Researcher: The target is an FCP1 homology domain-containing protein from Magnetospirillum: MAVLYLDIDGPLLRSAVPGAVWNAGWEIAPHAGAFLRWAVEHHTPYWLTTRDRSGSHAGIVRAFRECSNWDDALEPLLLRITPLRWDASKAAAINMQADFYWIDDDPGPFDLMLLEQQGRRDRWIEANTDVFPDALLAVMAVIDVLTNAYFAPT

The starting design is a 63-residue minibinder: MVFGKHFKQKLIEPIQAYKEKYSDNGTARGLAEKAIEKLEDYLEDNPDLLDDDADEVFNKQYG

The two are predicted to dock like this:
């Protein structure tokens, strides 16, 4: 059981035409539904995303709904994940004392500096589905192993 | 049960792919290497998971 801070753009949403000069729209990344179900069932996930800074689901749900491959079954999962209020720095909203992982494709240098000051930079897991479509499978596997999901007493 | 069913496909292969994809990112590579080391230690303590290729055995049961 860990705390998960989830970015949306990059890990869960990708460009519908990767490498396009124009923003050709967004699509939901491969394995996103399985990832979100895994997160809510096994961990404590929070939204930490530029899609919402106010602690509201509205912008988050809208971002997913506007994707070309939107599936209504995702909405309950999105609503089960608590959106964090944050302003200038994502890392300032992270509870550095928790057993957490932060899934994000591009943290700012100030955010990485804050993680380093706390000795927690190894809690950032880079994931960008534009360049690594199966990233979410890898993220689940890494976190499951590091949290001893397969080694826990029965 | 859930362990061996997809062990190779759900754990080993994705973690190795992540390590290769982010080989120039020391943080990401280090996380993948730590996870692989934990898996190797687990397999040493549970050699039956690899007997007759545990993934294939569990795949036959599943499918």
């Amino acid at each position: 059981m860990a705390v998960l801070y989830l970015d949306i753009d990059g890990p869960l949403l990708r460009s519908a035409v990767p490498g396009a000069v124009w923003n050709a729209g967004w699509e939901i990344a491969p394995h996103a539904g399985a990832f979100l179900r895994w997160a809510v069932e096994h961990h404590t996930p929070y939204w930490l995303t530029t899609r919402d800074r106010s602690g509201s689901h509205a912008g988050i749900v809208r971002a997913f709904r506007e994707c070309s491959n939107w599936d209504d079954a995702l909405e309950p999962l999105l609503l089960r994940i608590t959106p964090l209020r944050w302003d200038a720095s994502k890392a300032a909203a992270i509870n550095m004392q928790a057993d957490f992982y932060w899934i994000d494709d591009d943290p700012g240098p100030f955010d990485l500096m804050l993680l380093e000051q706390q000795g927690r930079r190894d809690r950032w897991i880079e994931a960008n589905t534009d360049v690594f479509p199966d990233a979410l499978l890898a993220v689940m596997a890494v976190i499951d192993v590091l949290t001893n999901a397969y080694f826990a007493p029965t | 049960m859930v362990f061996g069913k997809h062990f190779k496909q759900k754990l080993i292969e994705p973690i190795q792919a992540y390590k290769e994809k982010y080989s120039d990112n020391g943080t990401a590579r280090g996380l993948a290497e730590k996870a692989i080391e934990k898996l190797e230690d687990y397999l040493e303590d549970n050699p039956d998971l690899l007997d007759d290729d545990a993934d294939e055995v569990f795949n036959k049961q599943y499918g």

Where do they meet?

Modeller: Every structure and binding effect here is computed, not measured. The binder's first two helices cover a hydrophobic target helix bearing L137, A138, A141, V142, V145 and L146. The target's D122, E126 and F132 lie to one side, and its N148, Y150 and F151 to the other.

Researcher: Is changing the binder with L11→W, K21→L and K34→Y favourable for binding?

Modeller: No, it is predicted to be unfavourable. Originally, L11 in helix 1 touches target A141, V145 and Y150, K21 hydrogen-bonds to the backbone of target V131, and K34 in helix 2 forms a salt bridge with target D122. The mutant cannot be placed reliably, so its contacts are unknown.

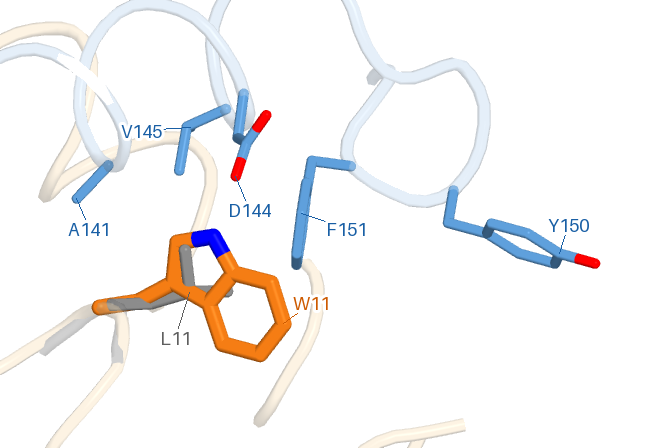
Binder L11→W near target A141, V145 and Y150, with the old side chain gray, the new one orange and target residues blue. Dashes in these pictures mark polar contacts in a single prediction; the text goes by what most predictions agree on, which may be fewer bonds.

Researcher: Which direction does binding move with I15→T, K21→L, N25→D and L39→I?

Modeller: Sharply downward in the prediction, with no dependable pose. Threonine may be too polar where I15 meets target A141 and V142. Aspartate could repel target E126, which the binder's loop residue N25 hydrogen-bonds to.

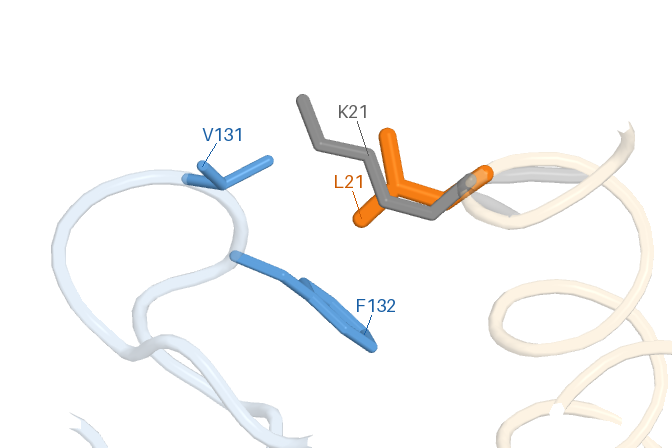
Binder K21→L beside target V131 and F132.

Researcher: Is the mutant with L11→E, N25→Q and L31→V a gain or a loss?

Modeller: A large predicted loss, and its position on the target is uncertain. Glutamate may bring charge into L11's hydrophobic contact, while valine shortens the side chain that reaches target D122 and I125.

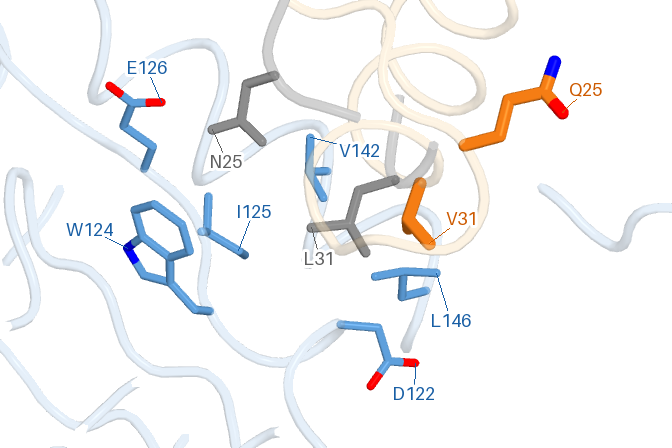
Binder L31→V and N25→Q near target D122, I125 and E126.

Researcher: Would you expect K10→M, Y18→K, Y22→H and N25→R to help engagement?

Modeller: No, they are expected to hinder it greatly, and no trustworthy pose emerges. In the starting design, both helix 1 tyrosines lie against target E126 and F132 and hydrogen-bond to target backbone. Their replacements probably cannot reproduce that fit.

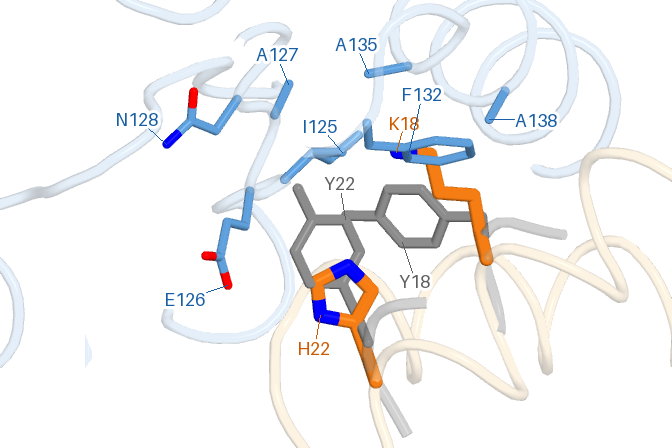
Binder Y18→K and Y22→H, laid onto the earlier design's pose, near target E126, N128 and F132.

Researcher: Are K21→Y and K38→Q expected to increase affinity?

Modeller: No, a decrease is expected. Y21 still touches target V131 and F132 but loses lysine's backbone hydrogen bond. Q38, in helix 2, rests against target L146 without the old bonds to L146 and N148. Either loss could matter.

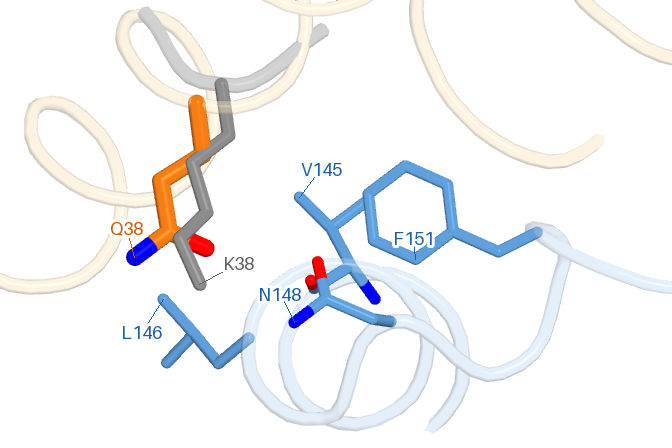
Binder K38→Q near target V145, L146 and N148.

Researcher: True or false: with L31→F and K38→M, the binder binds less well than the running best.

Modeller: True, it is predicted to bind far less well, with no reliable placement. Methionine cannot replace lysine's hydrogen bonds, and phenylalanine may crowd target D122 and I125.

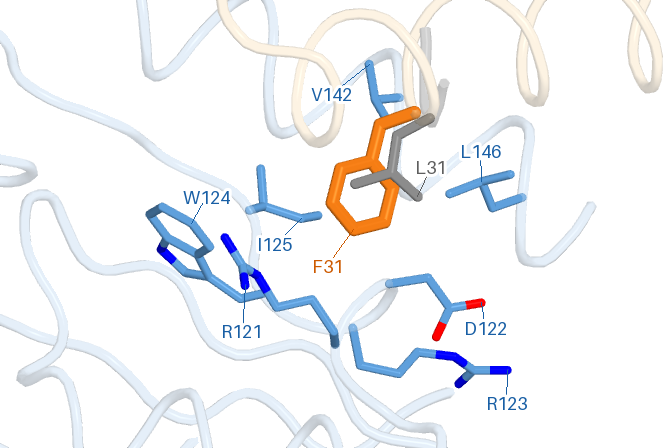
Binder L31→F near target D122, W124 and I125.

Researcher: Are K34→L and A35→W favourable?

Modeller: No, they are modelled as strongly unfavourable, and the pose is unresolved. Leucine cannot form the salt bridge to target D122. Small A35 sits against target V145 and L146, probably leaving no room for tryptophan.

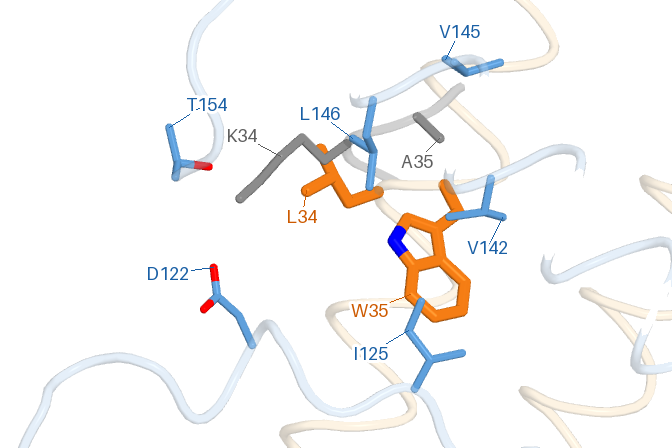
Binder A35→W and K34→L near target D122, V145 and L146.

Researcher: Which way does binding move with P14→I, K38→Q and G63→A?

Modeller: Sharply upward in the prediction, so this mutant replaces the starting design as the running best. I14 keeps proline's contacts with target L137 and A138, and removing proline may steady helix 1. Q38 here bonds to target N148 and the V145 backbone, while the backbone of terminal A63 gains a bond to target R37. Binder F7 and K8 also reach target Y150. No single change can take the credit.

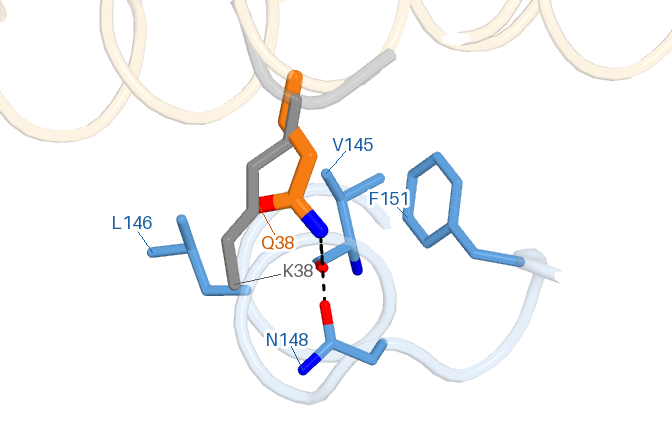
Binder K38→Q near target V145, N148 and F151.

Researcher: Do I15→L, Y18→F, Y22→N and Y62→K make a gain or a loss?

Modeller: A large computed loss. L15 keeps its partners, but F18 lacks the hydroxyl that bonds to target E126's backbone, and N22 only grazes that residue. In helix 3, Y62 lies against target W38, M140, D144 and Y150, whereas K62 finds no lasting contact. Losing the tyrosines is the likely cost.

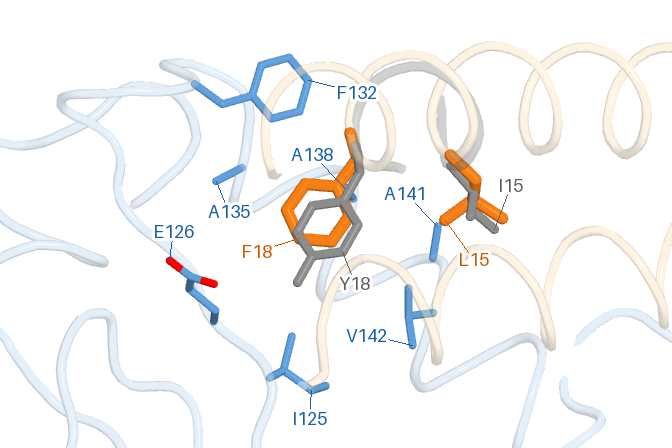
Binder Y18→F and I15→L near target E126, F132, A141 and V142.

Researcher: Should K34→E, Q38→V and Y62→F help engagement?

Modeller: No, predicted engagement is about the same, so they are not kept. E34 still touches target L146, and V38 stays against target V145 and F151 without glutamine's hydrogen bonds. F62 retains only target M140. Binder A35 gains target V142, but the contacts do not really explain why the losses are tolerated.

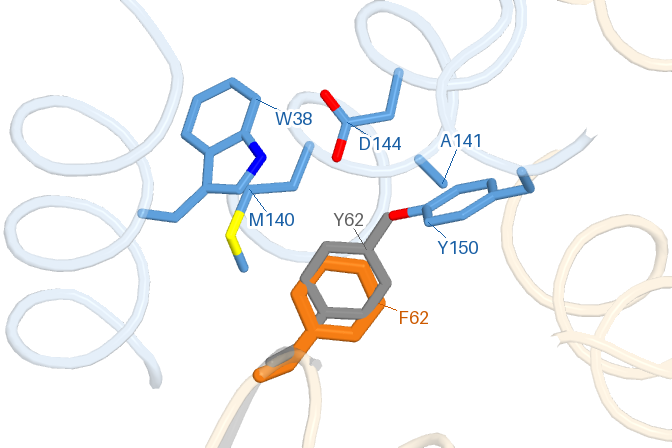
Binder Y62→F near target W38, M140, D144 and Y150.

Researcher: Are K8→L and Q38→K expected to increase affinity?

Modeller: Yes, an increase is expected, and both enter the running best. L8, in helix 1, loses a backbone bond to target Y150 and only brushes it. K38 keeps target N148 and F151 but gives up V145. These sparser contacts do not account for the gain.

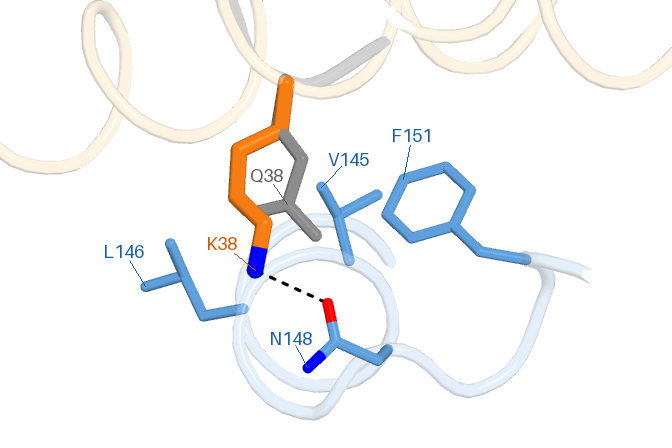
Binder Q38→K near target V145, N148 and F151.

Researcher: True or false: with I14→V, E20→D, K34→R and L50→E, binding falls below the running best.

Modeller: False, it is predicted to bind better, and all four carry forward. V14 still covers target L137 and A138, while positions 20 and 50 make no stable target contact before or after. R34 trades contact with target L146 for a salt bridge to D122. Arginine's long reach plausibly helps, though its effect is not isolated.

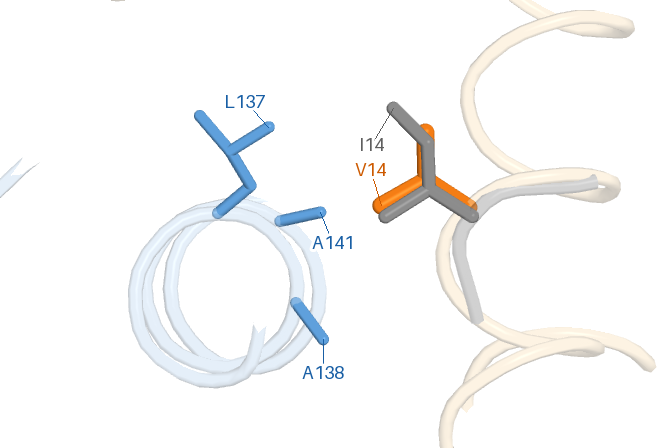
Binder I14→V near target L137, A138 and A141.

Researcher: Are T27→E, L39→G, F58→M and Q61→W favourable?

Modeller: No, the prediction is unfavourable. E27 turns a hydrogen bond with target R121 into a salt bridge, M58 keeps target L137, and W61 moves from target Y150 to H42 and D144. G39 loses nearly all of leucine's contact with target V145 and F151 and may loosen helix 2, perhaps outweighing the new bonds.

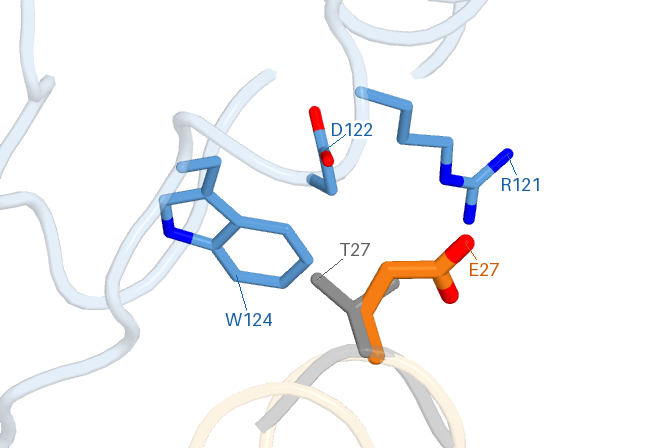
Binder T27→E near target R121, D122 and W124.

Researcher: Where does binding go with I15→L, R34→M, K38→A and A63→Q?

Modeller: Steeply downward, as modelled. L15 and Q63 preserve the earlier contacts. M34 loses the salt bridge to target D122, and A38 the hydrogen bond to target N148. That may contribute, but the mutant with E34 and V38 also lacks both and holds level, so the explanation is incomplete.

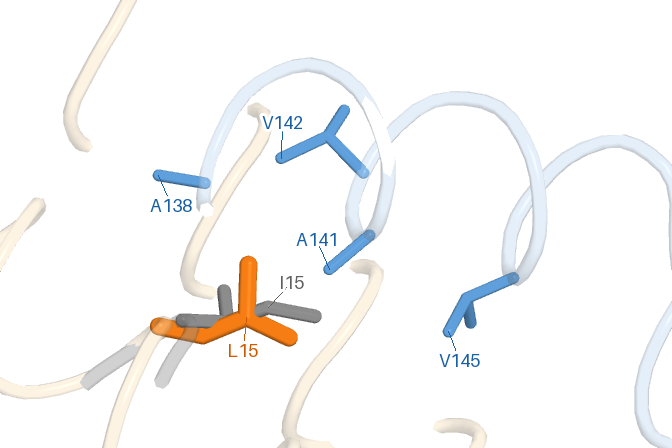
Binder I15→L near target A141, V142 and V145.

Researcher: Do R34→K, Y42→V and F58→L amount to a gain or a loss?

Modeller: A predicted loss. K34 returns to target L146 without the salt bridge, and L58 keeps target L137. In helix 2, Y42 lies against target F151 and bonds to the A152 backbone, while valine seems too short for either.

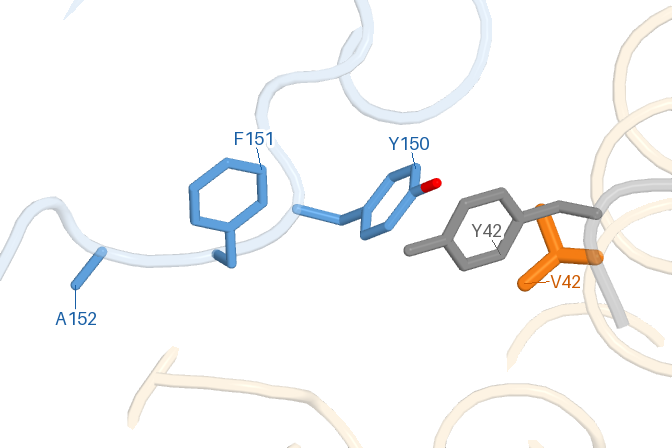
Binder Y42→V near target Y150, F151 and A152.

Researcher: Would you expect A17→V, K21→W, N25→Y and K38→Q to help?

Modeller: No, they are expected to hinder engagement. V17 and W21 both contact target F132, but Y25 loses asparagine's hold on target W124 and E126, and Q38 here misses target N148. Extra hydrophobic bulk apparently does not repay the lost hydrogen bonds.

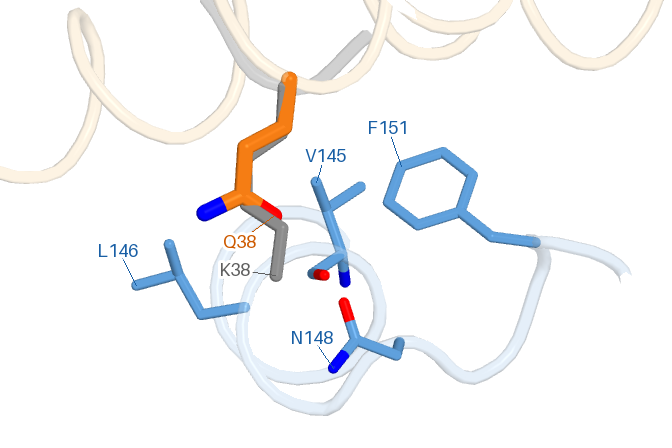
Binder K38→Q near target L146, N148 and F151.

Researcher: Are Y18→M, Y22→Q and F58→Y expected to raise affinity?

Modeller: No, a large decrease is expected. M18 keeps hydrophobic contacts but loses the bond to target E126's backbone. Q22 bonds there instead, leaving target F132 and N128, and Y58 scarcely reaches target L137. Binder S23 gains bonds to E126 as binder N25 loses its own, a rearrangement that seems a poor substitute for the tyrosines.

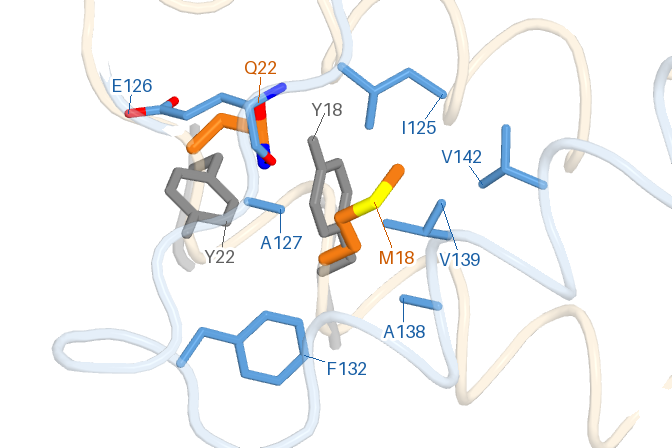
Binder Y18→M and Y22→Q near target E126, F132 and A138.

Researcher: Which design is best overall?

Modeller: The one carrying K8→L, P14→V, E20→D, K34→R, L50→E and G63→A, with position 38 back at lysine. It is predicted to bind far better than the start, with a confidently modelled interface: MVFGKHFLQKLIEVIQAYKDKYSDNGTARGLAERAIEKLEDYLEDNPDLEDDDADEVFNKQYA

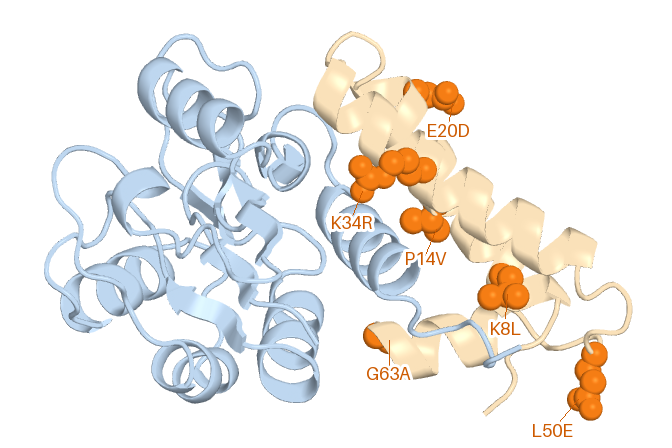
The final complex, with the target pale blue, the binder pale orange and side chains that differ from the start as orange spheres.

Researcher: What does this target want from a binder?

Modeller: The changes come in groups, so individual preferences are inferences. Against the target's hydrophobic helix, the predictions favour nonpolar side chains: valine or isoleucine at 14, I15, small A35 and L39. They favour tyrosines at 18 and 22, whose rings meet target F132 while their hydroxyls can reach backbone, with N25 bonding to target E126.

Around that core, they favour R34 for target D122 and K38 for target N148. Binder F7, L11 and Y42 cover target Y150 and F151, and position 62 suits an aromatic ring. They disfavour charge or polarity at 11 and 15, bulk at 35, glycine at 39, and replacing N25 or the tyrosines at 18, 22 and 42.